Scientist: The target is the N-terminal domain-containing protein of the azaphilone pigments biosynthesis cluster protein L family, from Penicillium: MADPLSIAARVAGLLSLGIQVTQSLTEFYSSVKDQATDVFNIVRNLEDLLSIFRTLHVAIQERRSRPGEQELHQTVNTAVQNCKTIIKELQDECLKFQKGQTTGF

The starting binder is an antibody Fv: VH: QVQLVQSGAEVKKPGSSVKVSCRASGGSIENMDISWVRQAPGQGLEWMGGIIPYLGETHYAQKFQGRVTITADASTSTAYMELSSLRSEDTAVYYCARLQVTVDSDTDGFAASLVYWGQGTLVTVSS VL: AIRMTQSPSSVSASVGDRVTITCRASQSIGTALAWYQQKPGKAPKLLIYSASSLESGVPSRFSGSGSGTDFTLTISSLQPEDFATYYCQQDYGGIITFGPGTKVDIK

Predicted structure:
């Protein structure tokens, strides 16, 4: 089994998750009043991060199937995993807000 | 809240093509992952494929590869599914649906589910 | 491609009954499994995502469990509005496959 997902698929999954969470955070920001500055900054940083991964995704697709790029793929996979963890935490906070629970924002 | 509104029912002859539209309201299609699922009368659900407009990527079920084309138009906030070389067994209700993505902690990957569905479009293929 | 099976294909039950539906994947899919309810003439409705997470607005009598290859949807006390067809769905590897469905009919 090992790793059944291609690196391109992992980046695409991260981008899909990130776009979804960005929309949820934007809805949260729009629904709270004076204390949304931290959320606004999170949204901006997330958008920048997603733009970087989108550019990387395009580059990976253009270079498709190059031998000897294991170090690049490992580096990208590690970055995806780290960002996935952070974005999942943001998703969880958005879900808490939707249920009327206290958020860490 | 995002709503997905599909084009109306169609009657087609074998060998022709059909193009079903799915318009997103309350949000931009560019930021939505859209799947197409069909259901023949009395049958189960069958995933046809999907589009990730942010990446310009499409994915198709092997069964439909070569006959289906999925596109999105950001200017009209509309996704499209075109199925060519129609046969009578293509008679079905065609749905568009939005993917919701989360993390799968067991496989260190992602999980997706179809959270918002269009109303469906009946396509009838008959002589 | 990952094959999905469901058991039983149909069940006749009475209001108040506990109903259990199983779904099996041909290979491990972790927790990448969703459950849908569909009534005649209507689009499917998401009930459970990520194997066990209840979708917003879905009654708590619905629950999901399992990981890997074996998954269960449970309706703890069947209500009149629960007579429908239930589908499982996997999306491991970015390809979506549905189970064949389980019809829950009134006895």
């Amino acid at each position: 089994m090992a790793d059944p997902l291609s690196i391109a698929a992992r980046v695409a999954g991260l981008l899909s998750l990130g776009i979804q969470v960005t929309q949820s955070l934007t809805e949260f920001y729009s629904s709270v009043k004076d204390q949304a500055t931290d959320v606004f900054n999170i949204v901006r940083n997330l958008e920048d991060l997603l733009s970087i991964f989108r550019t990387l995704h395009v580059a990976i697709q253009e270079r498709r199937s190059r031998p000897g790029e294991q170090e690049l793929h490992q580096t990208v996979n590690t970055a995806v995993q780290n960002c996935k963890t952070i974005i999942k935490e943001l998703q969880d906070e958005c879900l808490k807000f939707q249920k009327g629970q206290t958020t860490g924002f | 809240q995002v709503q997905l509104v599909q084009s109306g029912a169609e009657v087609k002859k074998p060998g022709s093509s059909v193009k079903v539209s799915c318009r997103a309201s309350g949000g931009s299609i560019e930021n939505m992952d859209i799947s197409w699922v069909r259901q023949a009368p009395g049958q189960g659900l069958e995933w046809m494929g999907g589009i990730i407009p942010y990446l310009g990527e499409t994915h198709y079920a092997q069964k439909f590869q070569g006959r289906v084309t999925i596109t999105a138009d950001a200017s009209t906030s509309t996704a499209y599914m075109e199925l060519s070389s129609l046969r009578s067994e293509d008679t079905a209700v065609y749905y568009c649906a939005r993917l919701q993505v989360t993390v799968d902690s067991d496989t260190d990957g992602f999980a997706a589910s179809l959270v918002y569905w269009g109303q469906g479009t009946l396509v009838t293929v008959s002589s | 491609a990952i094959r999905m099976t469901q058991s039983p294909s149909s069940v006749s039950a009475s209001v108040g009954d506990r109903v259990t539906i199983t779904c099996r994947a041909s290979q491990s899919i972790g927790t990448a499994l969703a459950w849908y309810q569909q009534k005649p003439g209507k689009a499917p409705k998401l009930l459970i995502y990520s194997a066990s997470s209840l979708e917003s607005g879905v009654p708590s009598r619905f629950s999901g469990s399992g990981s890997g290859t074996d998954f269960t949807l449970t309706i703890s006390s069947l209500q009149p509005e629960d007579f429908a067809t239930y589908y499982c769905q996997q999306d491991y590897g970015g390809i979506i496959t549905f189970g064949p469905g389980t019809k829950v009919d009134i006895k």

Where do they meet?

Colleague: On a mostly helical surface, where the target mixes hydrophobic side chains with glutamines and basic residues. The three heavy CDR loops supply nearly all the contacts, while light Tyr92 touches target Pro4. Numbering runs sequentially along each chain. Every structure and binding outcome here is computed, not measured. Each design is compared with the parent, the best one so far.

Scientist: Is heavy Leu55 to Ile, in CDR-H2, predicted to let the binder engage the target more strongly?

Colleague: Yes, more strongly, by prediction, so this becomes the parent. Leucine rests against target Ala12, Leu15 and His57, and isoleucine keeps only Ala12 and His57. Elsewhere, heavy Glu30 gains a salt bridge to target Arg54, and light Tyr92 leaves Pro4. The branch nearer the backbone may seat the loop better, though the local contacts alone don't explain the gain.

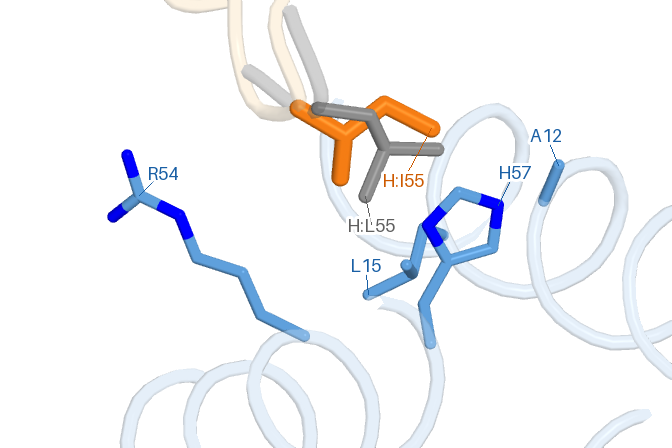
Heavy Leu55 to Ile, with the old side chain gray, the new one orange, and target Ala12, Leu15, Arg54 and His57 blue. Only one of the repeated predictions is pictured each time, with dashes for its possible hydrogen bonds; the description keeps to bonds found in a majority of the models.

Scientist: Would the variant with heavy Phe110 to Val, in CDR-H3, be predicted to bind less well than the parent?

Colleague: Yes, weaker binding is predicted. The ring spans target Gly13, Leu14, Leu17 and Lys84, whereas valine reaches only Gly13. Heavy Asp108 also loses its salt bridge to Lys84, and new backbone hydrogen bonds nearby don't compensate. Glycine leaves room on a helix surface, which probably takes a large side chain to fill.

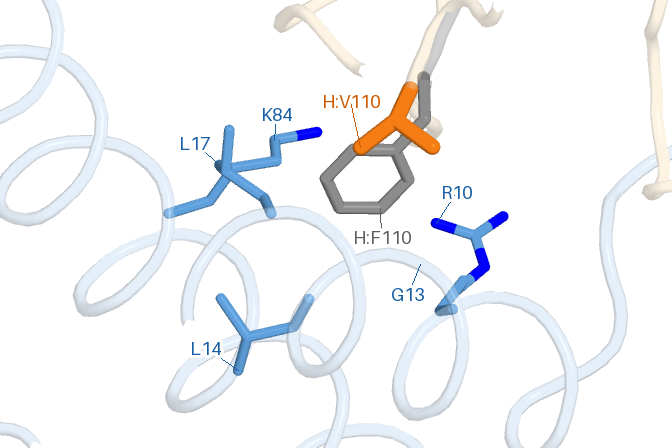
Heavy Phe110 to Val, with target Arg10, Gly13, Leu14, Leu17 and Lys84.

Scientist: If we introduce heavy Val103 to Tyr, also in CDR-H3, should we expect the binder to improve?

Colleague: No, expect a decline. Both side chains lie against target Lys84 and Lys88, and heavy Val101 even adds contact with target Ser16, so the contacts offer no clear cause. Perhaps a compact group fits the lysines' hydrocarbon stems better than a ring.

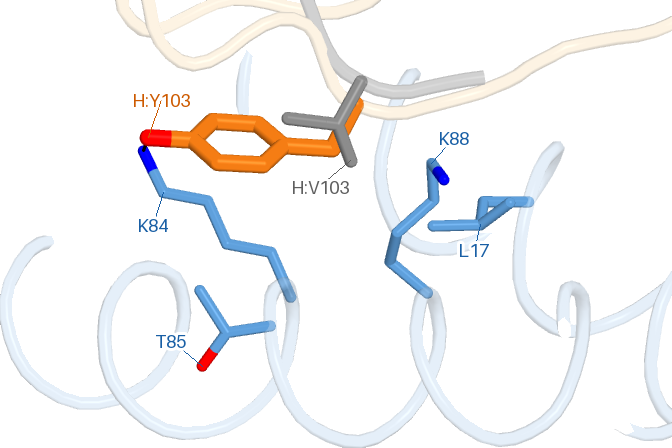
Heavy Val103 to Tyr, with target Leu17, Lys84, Thr85 and Lys88.

Scientist: Tell me whether heavy Val103 to Phe gains or loses predicted affinity.

Colleague: It loses a great deal of predicted affinity. Phenylalanine keeps target Lys84 but trades Lys88 for Leu17. With both aromatics faring worse than valine, I infer that this spot tolerates bulk poorly, even when it is hydrophobic. Valine stays.

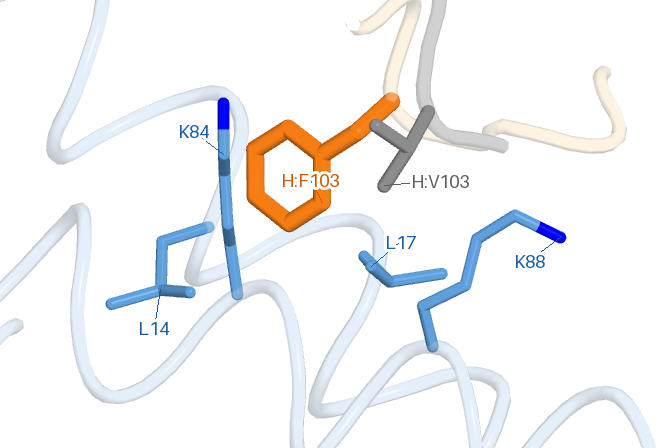
Heavy Val103 to Phe, with target Leu14, Leu17, Lys84 and Lys88.

Scientist: Back in CDR-H2, will heavy Tyr54 to Ala strengthen the modelled interaction?

Colleague: No, the modelled interaction weakens. Tyrosine covers target Leu15, Ile19, Leu50 and Arg54, while alanine retains just the backbone hydrogen bond to Arg54. The heavy Glu30 salt bridge and the contact of heavy Ile55 with target His57 also go, although heavy Asp108 pairs with target Arg10. Uncovering that largely hydrophobic patch is the likely cost.

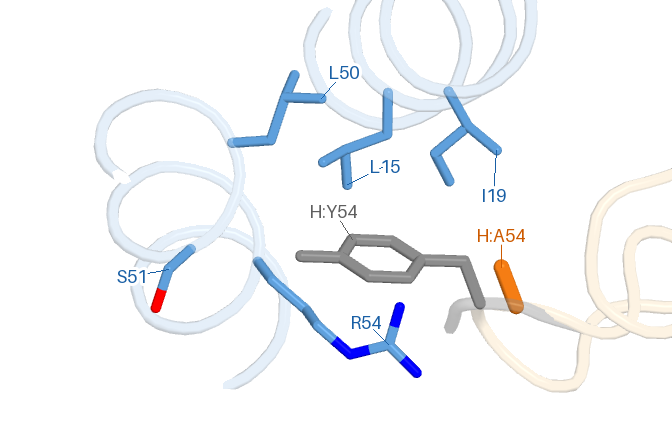
Heavy Tyr54 to Ala, with target Leu15, Ile19, Leu50, Ser51 and Arg54.

Scientist: Would one anticipate poorer predicted binding from heavy Ile52 to Phe, in the same loop?

Colleague: No, comparable binding is predicted. Either residue merely grazes target Ser16. Around it, contacts are exchanged: heavy Asp33 moves its hydrogen bond from target Ser16 to Gln20, heavy Ile55 shifts from target His57 to Leu15, and heavy Glu30 swaps its salt bridge for a backbone hydrogen bond to target Gln23. These seem to balance, and the parent stands.

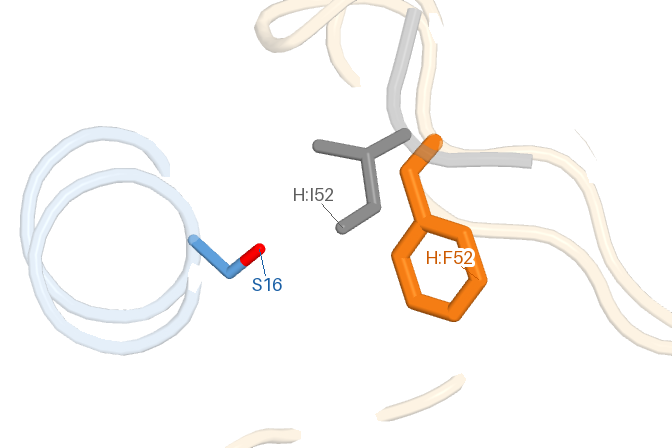
Heavy Ile52 to Phe, with target Ser16.

Scientist: With heavy Gln100 to Phe, in CDR-H3, should we expect an improvement?

Colleague: Yes, improvement is expected, and this is the new parent. Glutamine only brushes target Gln20, but phenylalanine settles against Gln91 and Leu95. Heavy Val101 gains contact with target Ser16 and loses its packing on Gln20. Two hydrogen bonds disappear, from heavy Arg98 to target Gln23 and from the heavy Leu99 backbone to Gln20. Covering the leucine with a ring apparently outweighs them.

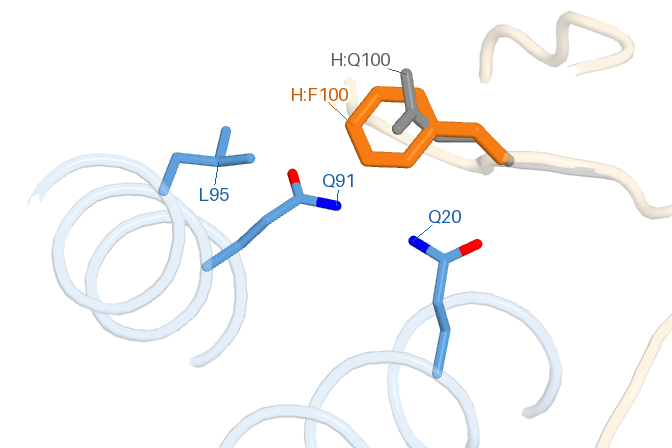
Heavy Gln100 to Phe, with target Gln20, Gln91 and Leu95.

Scientist: Does light Glu55 to Gln, in CDR-L2, gain or lose computed affinity?

Colleague: Neither; predicted affinity is essentially unchanged. Neither side chain makes lasting contact with the target, so removing the charge presumably matters little. Light Tyr92 returns to target Pro4 without evident benefit, and the replacement isn't kept.

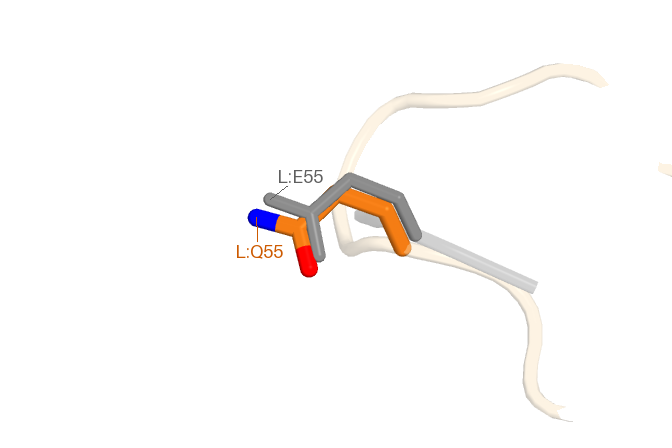
Light Glu55 to Gln, with no target residue near enough to be drawn.

Scientist: Is heavy Glu30 to Arg, in CDR-H1, expected to make the binder hold on more tightly?

Colleague: No, it is predicted to hold about as tightly. In the current parent, the glutamate only skims target Arg54. Arginine puts a like charge nearby, which would ordinarily repel, but long side chains at an interface's edge may have enough water and freedom to cope. The earlier salt bridge doesn't look essential.

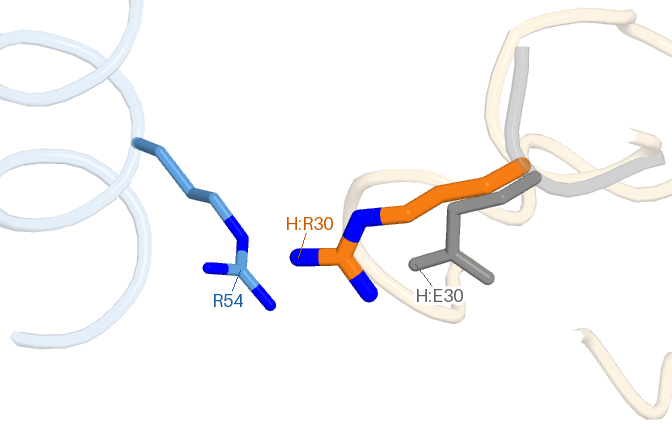
Heavy Glu30 to Arg, with target Arg54.

Scientist: Would one anticipate heavy Asp108 to Glu, in CDR-H3, to fall behind the parent?

Colleague: No, similar binding is predicted. Aspartate hydrogen-bonds to target Gln81 and forms both a salt bridge and a backbone hydrogen bond with Lys84. The longer glutamate keeps only the backbone bond. The lost interactions may be worth little because water competes for them. Aspartate remains.

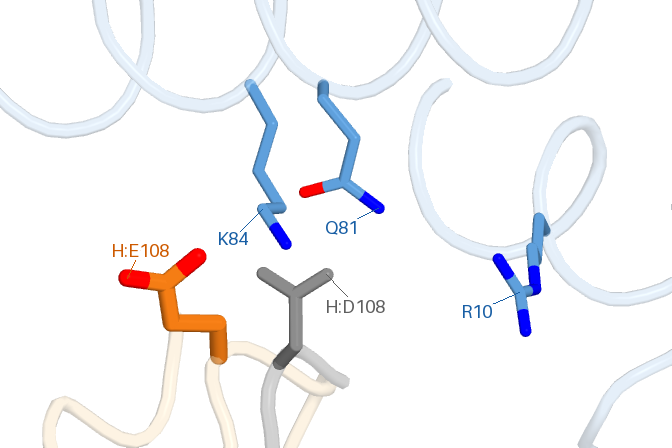
Heavy Asp108 to Glu, with target Arg10, Gln81 and Lys84.

Scientist: If we introduce heavy Asn31 to Phe, in CDR-H1, should we expect the binder to improve?

Colleague: No, expect no meaningful change. Asparagine already leans on target Ile19. The ring preserves that and extends to Gln23, but touching this polar neighbour seems to add little.

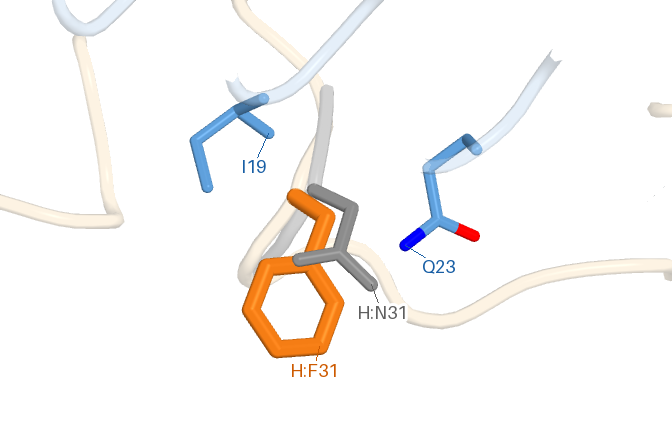
Heavy Asn31 to Phe, with target Ile19 and Gln23.

Scientist: And heavy Asn31 to Lys: a gain in predicted affinity or a loss?

Colleague: Neither; computed affinity stays about level. Lysine also reaches target Ile19 and Gln23, without forming a salt bridge. Amide, aromatic and positive side chains all perform alike, which suggests a permissive position. The parent keeps asparagine.

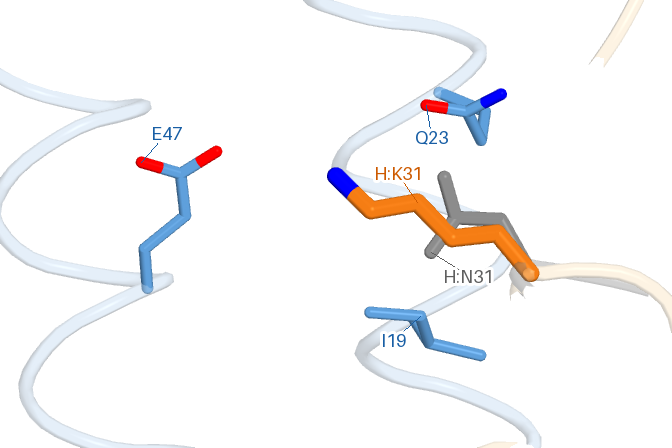
Heavy Asn31 to Lys, with target Ile19, Gln23 and Glu47.

Scientist: With heavy Thr102 to Glu, in CDR-H3, is the binder predicted to engage the target more strongly?

Colleague: No, less strongly, the predictions say. Threonine hydrogen-bonds to target Gln91, while glutamate makes only glancing contact with Gln91 and Leu17. The short hydroxyl side chain is probably well placed for that bond, and glutamate substitutes a charge that finds no partner.

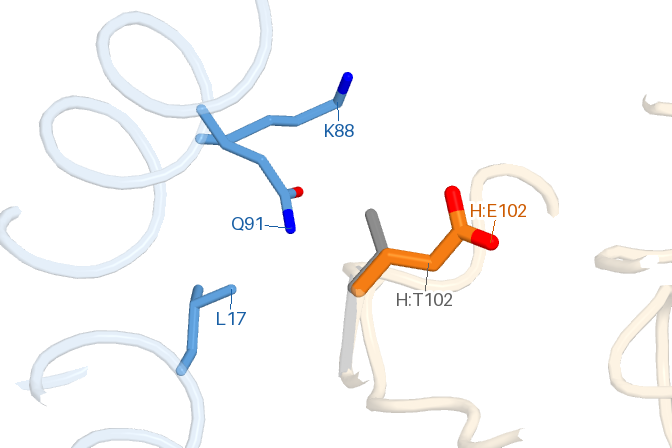
Heavy Thr102 to Glu, with target Leu17, Lys88 and Gln91.

Scientist: Would weaker binding be predicted for heavy Ile52 to Ser, in CDR-H2?

Colleague: No, the predicted binding is much the same. Serine, like isoleucine, hardly meets target Ser16. Neighbours rearrange, with heavy Ile55 taking over target Leu15 from heavy Tyr54, and heavy Glu57 replacing Ile55 against target His57. Since neither a larger nor a smaller residue makes a difference, this position seems to contribute little directly. Isoleucine stays.

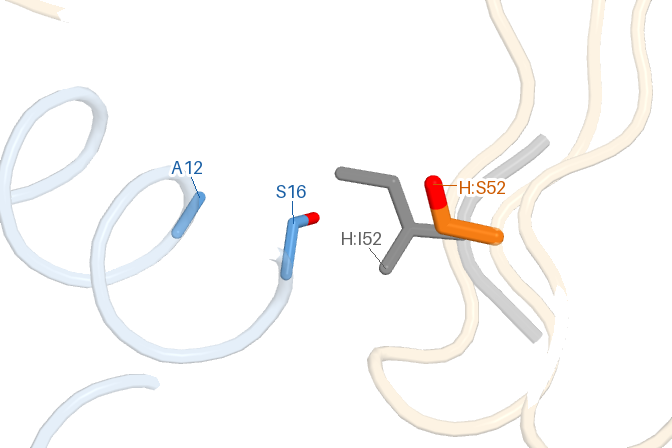
Heavy Ile52 to Ser, with target Ala12 and Ser16.

Scientist: Should we expect heavy Asp33 to Tyr, in CDR-H1, to improve the binder?

Colleague: No, a decline is expected. Aspartate hydrogen-bonds to target Ser16, whereas tyrosine scarcely touches it, and heavy Val101 loses its contact with that serine too. A small acceptor likely suits the serine hydroxyl, while the ring may disturb the fit around it.

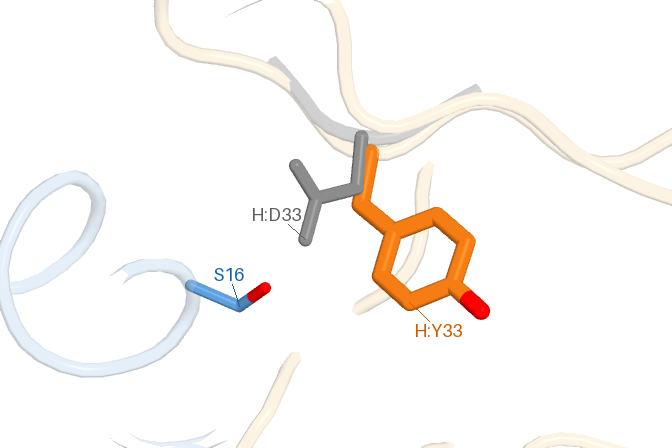
Heavy Asp33 to Tyr, with target Ser16.

Scientist: Tell me whether light Gly93 to Val, in CDR-L3, gains or loses modelled affinity.

Colleague: Neither; modelled affinity is about the same. Glycine brushes target Pro4, and valine instead brushes Leu5 and Ala9, apparently too lightly to help. Heavy Asp108 loses its hydrogen bond to target Gln81 at no evident cost. The parent is retained.

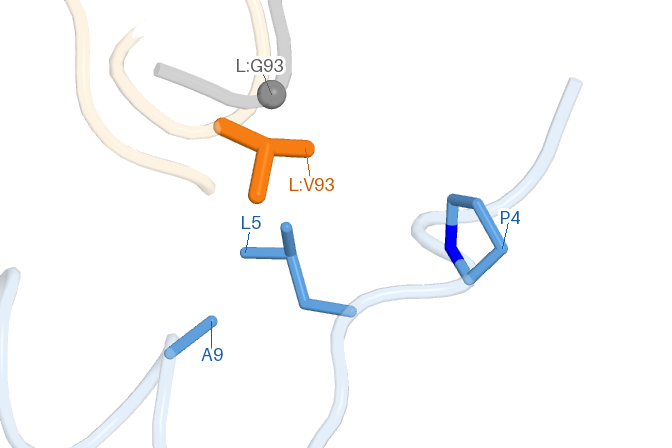
Light Gly93 to Val, with target Pro4, Leu5 and Ala9.

Scientist: Which design comes out best overall?

Colleague: The one combining heavy Leu55 to Ile with heavy Gln100 to Phe. It is predicted to bind far better than the start, with a confidently modelled interface.

Its sequences are: VH: QVQLVQSGAEVKKPGSSVKVSCRASGGSIENMDISWVRQAPGQGLEWMGGIIPYIGETHYAQKFQGRVTITADASTSTAYMELSSLRSEDTAVYYCARLFVTVDSDTDGFAASLVYWGQGTLVTVSS VL: AIRMTQSPSSVSASVGDRVTITCRASQSIGTALAWYQQKPGKAPKLLIYSASSLESGVPSRFSGSGSGTDFTLTISSLQPEDFATYYCQQDYGGIITFGPGTKVDIK

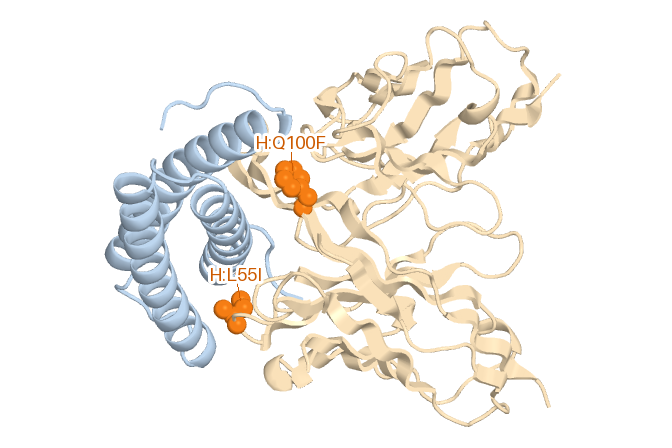
The whole final complex, with the target pale blue, the binder pale orange, and the side chains that differ from the start as orange spheres.

Scientist: So what does this target want from a binder?

Colleague: The predictions favor heavy-chain aromatics where there is hydrophobic surface to cover: heavy Tyr54 over target Leu15 and Ile19, heavy Phe110 over target Gly13, Leu14 and Leu17, and heavy Phe100 against target Gln91 and Leu95. They favor compact branched residues at heavy Ile55, beside target Ala12 and His57, and heavy Val103, against target Lys84 and Lys88. Short polar side chains suit two hydrogen bonds, heavy Asp33 to target Ser16 and heavy Thr102 to target Gln91.

Heavy positions 30, 31, 52 and 108 and light positions 55 and 93 tolerate the replacements tried, without predicted gain. What the predictions disfavor is shrinking heavy Tyr54 or Phe110, putting a ring at heavy 103, or giving up those two hydrogen bonds for longer or bulkier side chains.